The target is a DUF1858 domain-containing protein from Thermotogota.

Target sequence: MLSELNENMTLKEIADLHPELYEILQHFGFNLNVGKMSSLKDACKKKGLNLPEVLKTLNRKVKELNQREKEIDEAIKKRKRDF

Starting nanobody, numbered sequentially along the chain: EVQLVESGGGVVQPGGSLRLSCAASGFTSDIYDDYWYRQAAGIERELIASISQVGGTKYVDSVKGRFTISRDNSENTMYLQMNSLRAEDTGLYYCARSTFVYDSSLGRFVIQEEYWGQGTLVTVSS

Every structure and binding outcome here comes from computer prediction, not from measurement.

## Mutant 1

The starting nanobody, our first baseline, has no reliable placement on the target. What do Thr57Lys in CDR2 and Ser98Val in CDR3 do?

Result: The ranking hardly moves, and the placement stays uncertain. Neither mutation is kept.

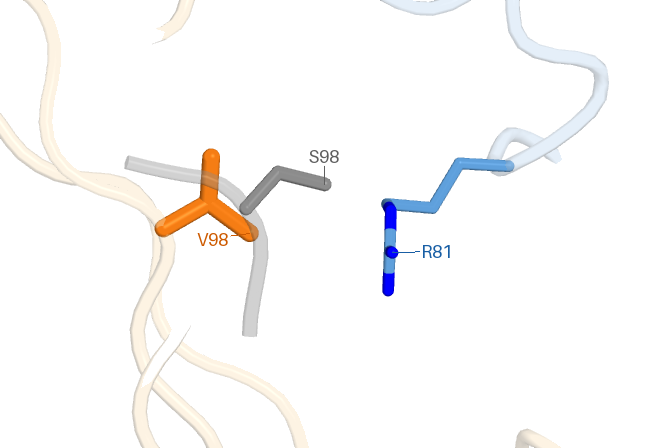
Ser98Val with target Arg81, showing the old side chain in gray, the new in orange and the target in blue. Each close-up shows one of several predicted models, with close polar atoms joined by dashes; the text goes by what most predictions agree on, which may be fewer bonds.

## Mutant 2

How do two tyrosines fare, Gln53Tyr in CDR2 and Ile111Tyr in CDR3?

Result: The mutant ranks worse, with no trustworthy contacts to explain why.

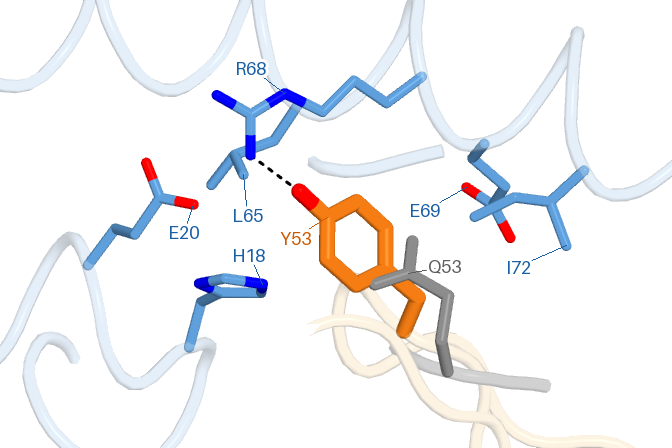
Gln53Tyr with target residues including His18, Arg68 and Glu69.

## Mutant 3

What about pairing Tyr35Thr in CDR1 with Ser52Arg in CDR2?

Result: It roughly ties with the baseline and still finds no definite site.

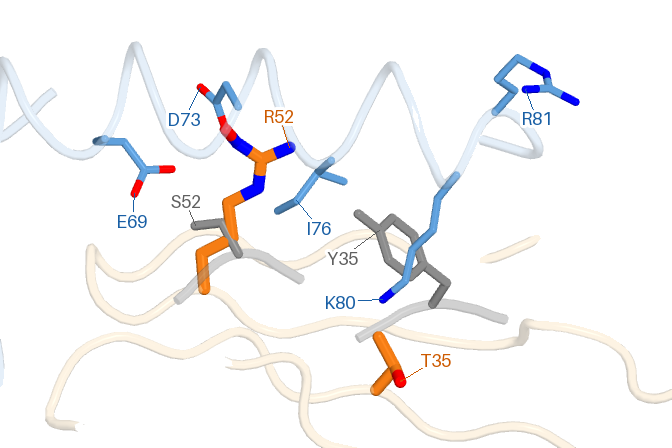
Ser52Arg and Tyr35Thr with target residues including Glu69, Asp73 and Ile76.

## Mutant 4

What happens when Ile31Gln in CDR1 joins Ser52Glu, Val54Ile and Tyr59Asp in CDR2?

Result: This mutant comes out behind in the prediction, its structure too uncertain to interpret. The starting design remains the baseline.

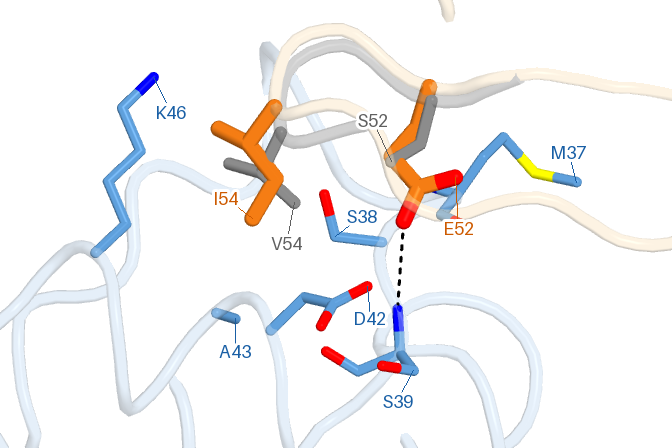
Val54Ile and Ser52Glu with target Met37, Asp42 and Lys46, the old binder overlaid on the new pose.

## Mutant 5

Ser29Phe adds a ring to CDR1, and Asp33Arg reverses a charge in the same loop. How does the design respond?

Result: It ranks far better and becomes the baseline, now with a well-defined placement. Arg33 forms salt bridges with target Glu69 and Asp73 and rests against target Ile76, while Phe29 makes no consistent contact. The charge reversal is the likelier cause, since this acidic stretch of helix would repel aspartate, but neither mutation is tested alone.

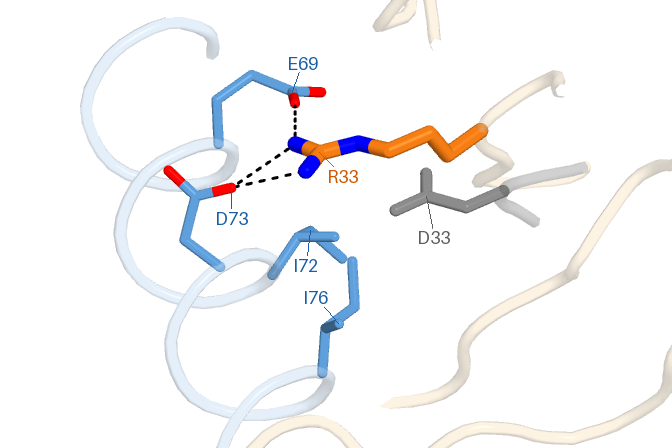
Asp33Arg with target Glu69, Ile72, Asp73 and Ile76.

## Mutant 6

In CDR3, Phe100 covers target Ile72, Ala75 and Ile76, and Arg108 lies against the similarly charged target Lys78. What do Phe100Tyr and Arg108Gln change?

Result: Predicted affinity is about the same, so the baseline stays. Tyr100 keeps both isoleucine contacts, and Gln108 hydrogen-bonds to target Lys78. Any relief from repulsion may be offset as position 100 loses target Ala75 and binder Ile31 loses target Ile72.

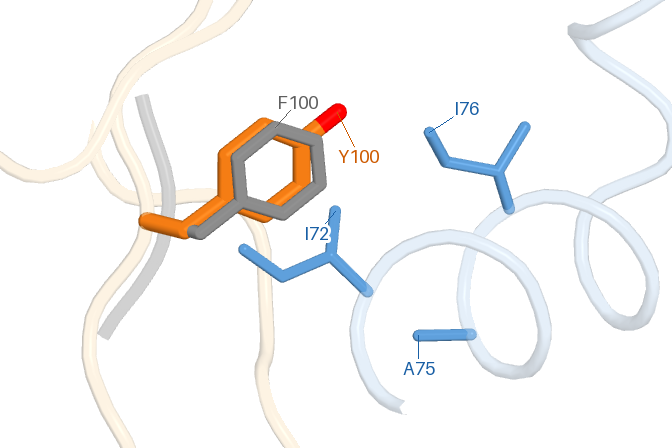
Phe100Tyr with target Ile72, Ala75 and Ile76.

## Mutant 7

Binder Arg33 pairs with target Glu69 and Asp73, while binder Tyr35 only grazes target Ile76. Where do Arg33His and Tyr35Ile leave the design?

Result: They are predicted to impair binding. His33 touches target Ile72 and Ile76, and Ile35 has no stable partner. Histidine is shorter than arginine and mostly neutral, so the lost salt bridges probably matter, even though binder Lys58 picks one up with target Asp73.

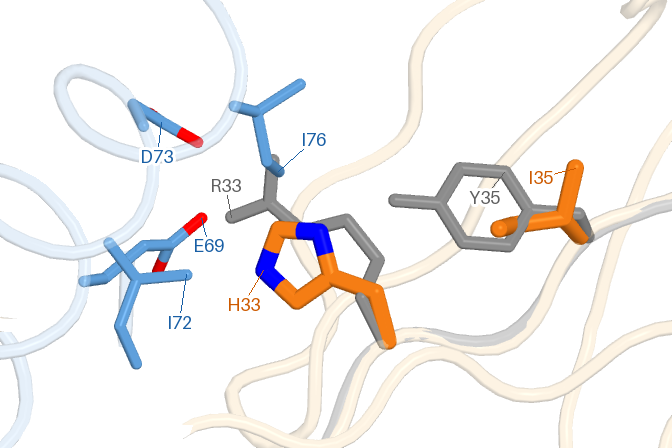
Arg33His and Tyr35Ile with target Glu69, Ile72, Asp73 and Ile76.

## Mutant 8

Binder Ile31 leans on target Arg68 and Ile72, and binder Val54 nestles among target Leu2, Leu65 and Glu69. What follows from Ile31Trp and Val54Lys?

Result: Predicted affinity decreases sharply, and the nanobody can no longer be placed reliably. Tryptophan may be too bulky, or lysine ill suited to the leucines; the two effects cannot be separated.

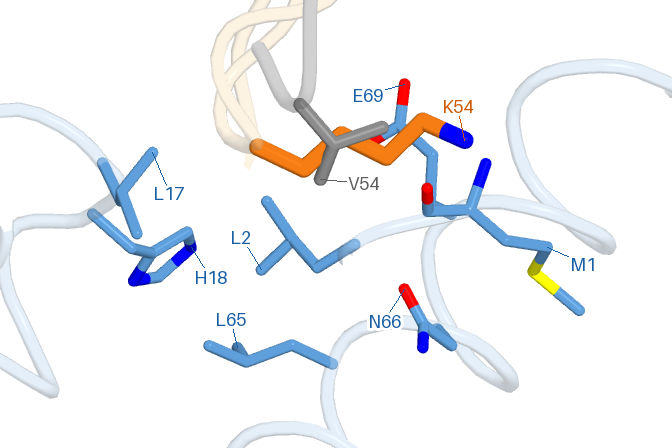
Val54Lys with target residues including Leu2, Leu65 and Glu69.

## Mutant 9

Phe109 in CDR3 shares target Arg68 and Ile72 with binder Ile31 and also meets target Glu71. How does Phe109Trp fare alongside Ile31Glu, Arg33His and Tyr35Val?

Result: The mutant ranks far worse. Glu31 gains a salt bridge to target Arg68 and a hydrogen bond to target His18, but sits near the negative target Glu20. His33 retains only target Ile76, Trp109 loses target Ile72, and Val35 makes no lasting contact. Binder Val54 and Arg108 also slip off target Leu65 and Lys78, respectively. Losing Arg33's salt bridges and this much packing plausibly outweighs the gains.

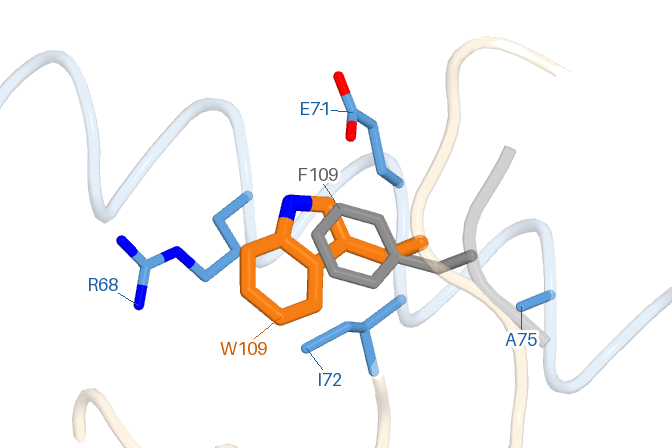
Phe109Trp with target Arg68, Glu71, Ile72 and Ala75.

## Mutant 10

Binder Phe100 spans target Ile72, Ala75 and Ile76, and binder Ile111 lies along target Arg79. What is the effect of Phe100Val and Ile111Thr?

Result: Predicted affinity decreases. Thr111 still meets target Arg79, but Val100 reaches only target Ile72, suggesting that valine is too small for this hydrophobic patch. Binder Glu114 also loses its salt bridge to target Arg79, which may add to the cost.

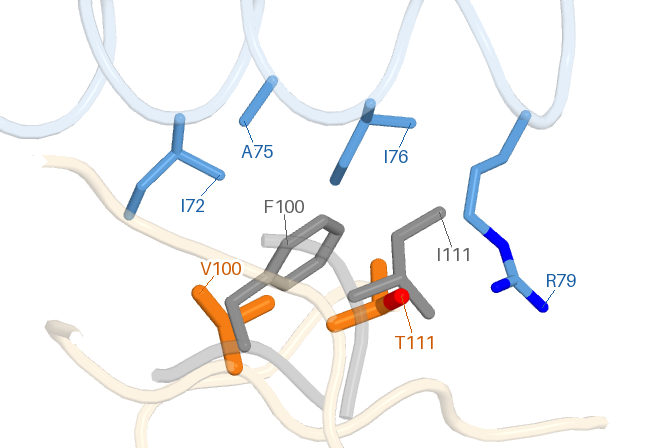
Phe100Val and Ile111Thr with target Ile72, Ala75, Ile76 and Arg79.

## Mutant 11

In CDR2, Gln53 brushes target Leu17, His18, Arg68 and Glu69, while Val54 meets target Leu2 and Leu65. In CDR3, Ile111 and Glu114 hold target Arg79. What comes of Gln53Tyr, Val54Trp, Ile111Gln and Glu114Tyr?

Result: The set falls far behind in the prediction, with no dependable placement. Crowding in CDR2 and removal of Glu114's charge are both possible causes.

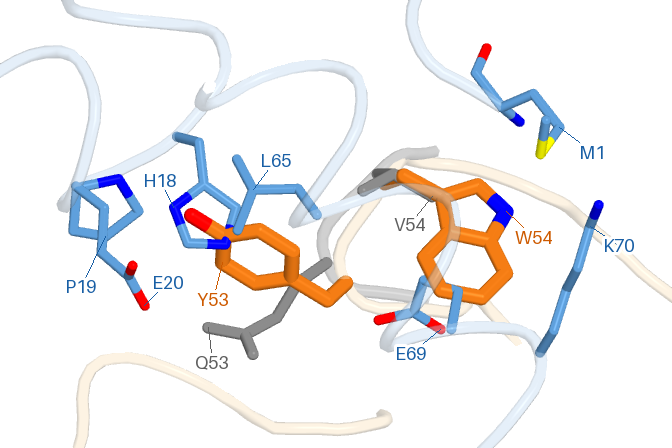
Val54Trp and Gln53Tyr overlaid on the baseline pose, with target residues including His18, Leu65 and Glu69.

## Mutant 12

Val101 in CDR3 has no regular target partner, while binder Arg108 sits against target Lys78. Do Val101Tyr and Arg108Thr matter?

Result: The ranking is essentially unchanged, and neither is kept. Tyr101 finds no partner either, and Thr108 skims target Glu71 and Ala75. The like-charge pairing disappears, but so do binder Ile31's contact with target Ile72 and binder Glu114's salt bridge, perhaps cancelling the benefit.

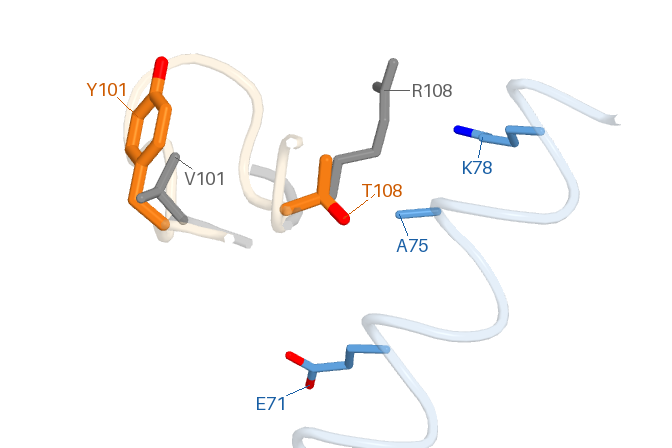
Arg108Thr and Val101Tyr with target Glu71, Ala75 and Lys78.

## Mutant 13

Binder Phe29 makes no consistent contact, and binder Gln53 only lightly meets the area around target His18 and Arg68. What do Phe29Trp and Gln53Glu bring?

Result: They are predicted to improve binding, and both enter the baseline. Glu53 rests against target His18, hydrogen-bonds to it and forms a salt bridge with target Arg68, despite the nearby negative charge of target Glu20. Trp29 stays unengaged, so the firmer contacts at 53 are the likelier explanation.

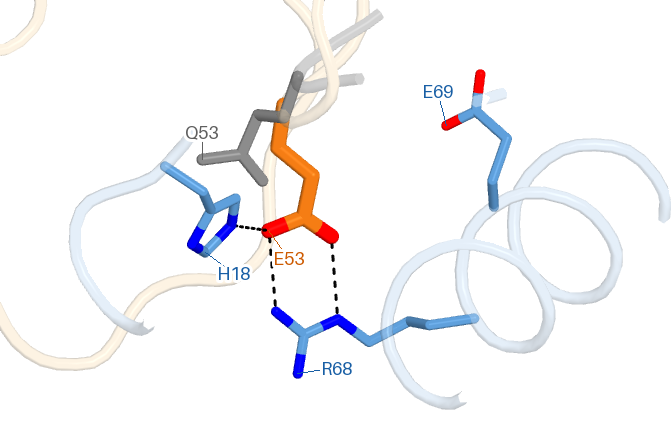
Gln53Glu with target His18, Arg68 and Glu69.

## Mutant 14

In CDR2, Lys58 now pairs with target Asp82 and lies against target Phe83, which binder Ser50 just reaches. How do Ser50Leu and Lys58Tyr compare?

Result: The mutant ranks far worse, and its position on the target becomes uncertain. The lost charge pair or the added bulk could be responsible.

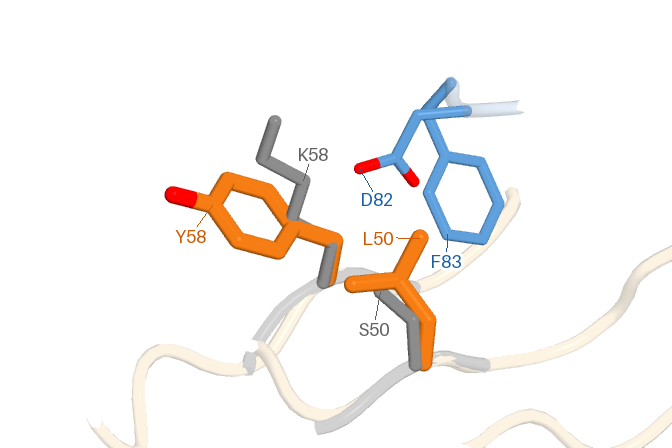
Lys58Tyr and Ser50Leu overlaid on the baseline pose, with target Asp82 and Phe83.

## Mutant 15

Binder Glu53 engages target His18 and Arg68, and binder Ile111 contacts target Arg79. What if both turn aromatic, through Glu53Trp and Ile111Tyr?

Result: Predicted affinity decreases steeply, leaving no convincing placement. The rings may not fit, though, as in mutants 2 and 11, positions 53 and 111 change together, so neither can be singled out.

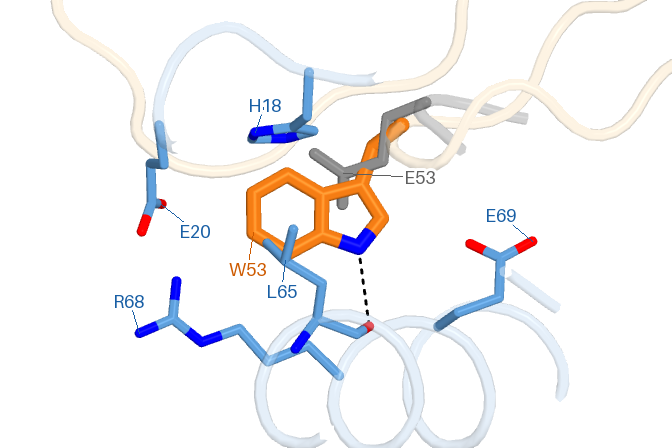
Glu53Trp with target residues including His18, Glu20 and Arg68.

## Mutant 16

Glu53Met removes the charge that pairs with target Arg68, and Arg108His alters the neighbor of target Lys78. Which way does the prediction go?

Result: It stays about level, and the baseline holds. Met53 settles against target His18 and Pro19, and His108 hydrogen-bonds to target Lys78, while binder Ser52 loses its hydrogen bond to target Glu69. New contacts and reduced repulsion may compensate for the missing salt bridge.

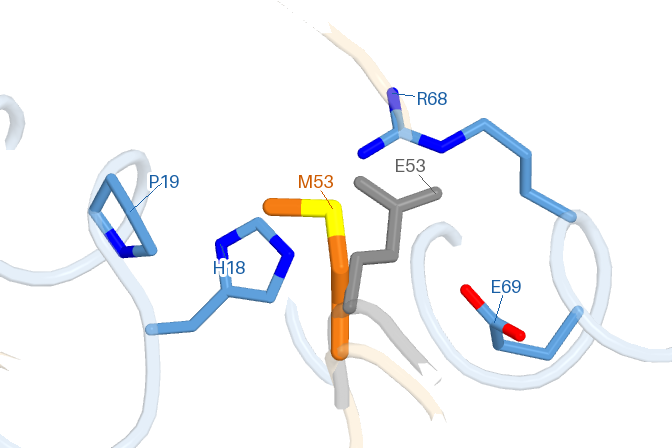
Glu53Met with target His18, Pro19, Arg68 and Glu69.

## Mutant 17

Tyr32Pro in CDR1, Gly56Ser in CDR2, and Val101Tyr and Glu113Lys in CDR3 all replace residues without persistent target contacts. What do they do together?

Result: The mutant comes out ahead in the prediction, and all four are kept. Ser56 hydrogen-bonds to target Glu69 and the backbone of target Met1, while binder Phe100 loses target Ala75. Those bonds could explain the gain, but the other three residues, still unengaged, may act through loop shape or overall charge.

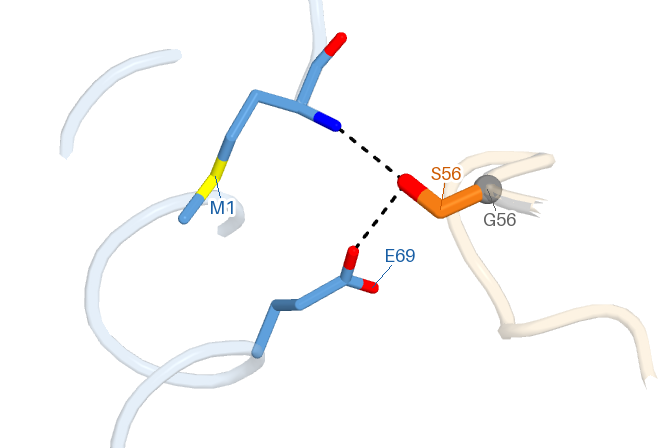
Gly56Ser with target Met1 and Glu69.

## What this target wants

Mutant 17 is the best design overall, ranking far better than the start: EVQLVESGGGVVQPGGSLRLSCAASGFTWDIPRDYWYRQAAGIERELIASISEVGSTKYVDSVKGRFTISRDNSENTMYLQMNSLRAEDTGLYYCARSTFYYDSSLGRFVIQKEYWGQGTLVTVSS

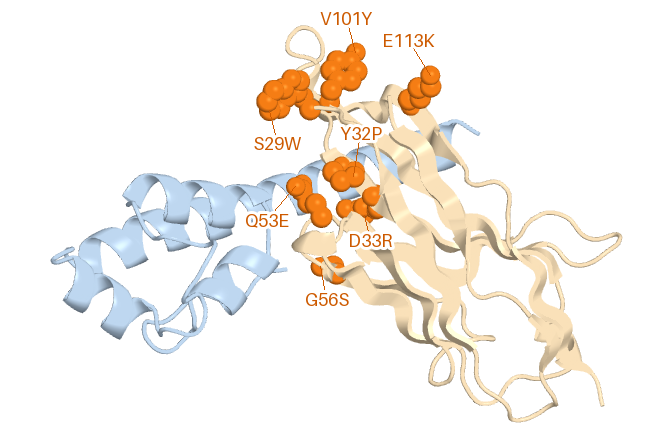
The final complex, with the target in pale blue, the binder in pale orange and side chains that differ from the start as orange spheres.

The predictions favor a binder that matches the charges along the target's helix from Arg68 to Arg79 while covering its hydrophobic face. The strongest case is for arginine at binder position 33, which pairs with target Asp73 in the final design. Binder Glu53 and Glu114 answer target Arg68 and Arg79, although methionine at 53, also lying against target His18, does about as well alongside Arg108His.

For packing, the models favor binder Ile31, Phe109 and an aromatic ring at 100 around target Ile72, compact Val54 against target Leu2 and Leu65, and Ile111 along target Arg79. Small polar serines at binder positions 52 and 56 supply hydrogen bonds to target Glu69, and position 108 tolerates several polar side chains.

The binder changes to avoid, all inferred from combined mutations, are histidine at 33, a small residue at 100, tryptophan or glutamate at 31, lysine or tryptophan at 54, aromatics at 53 together with replacement of Ile111, and Ser50Leu with Lys58Tyr.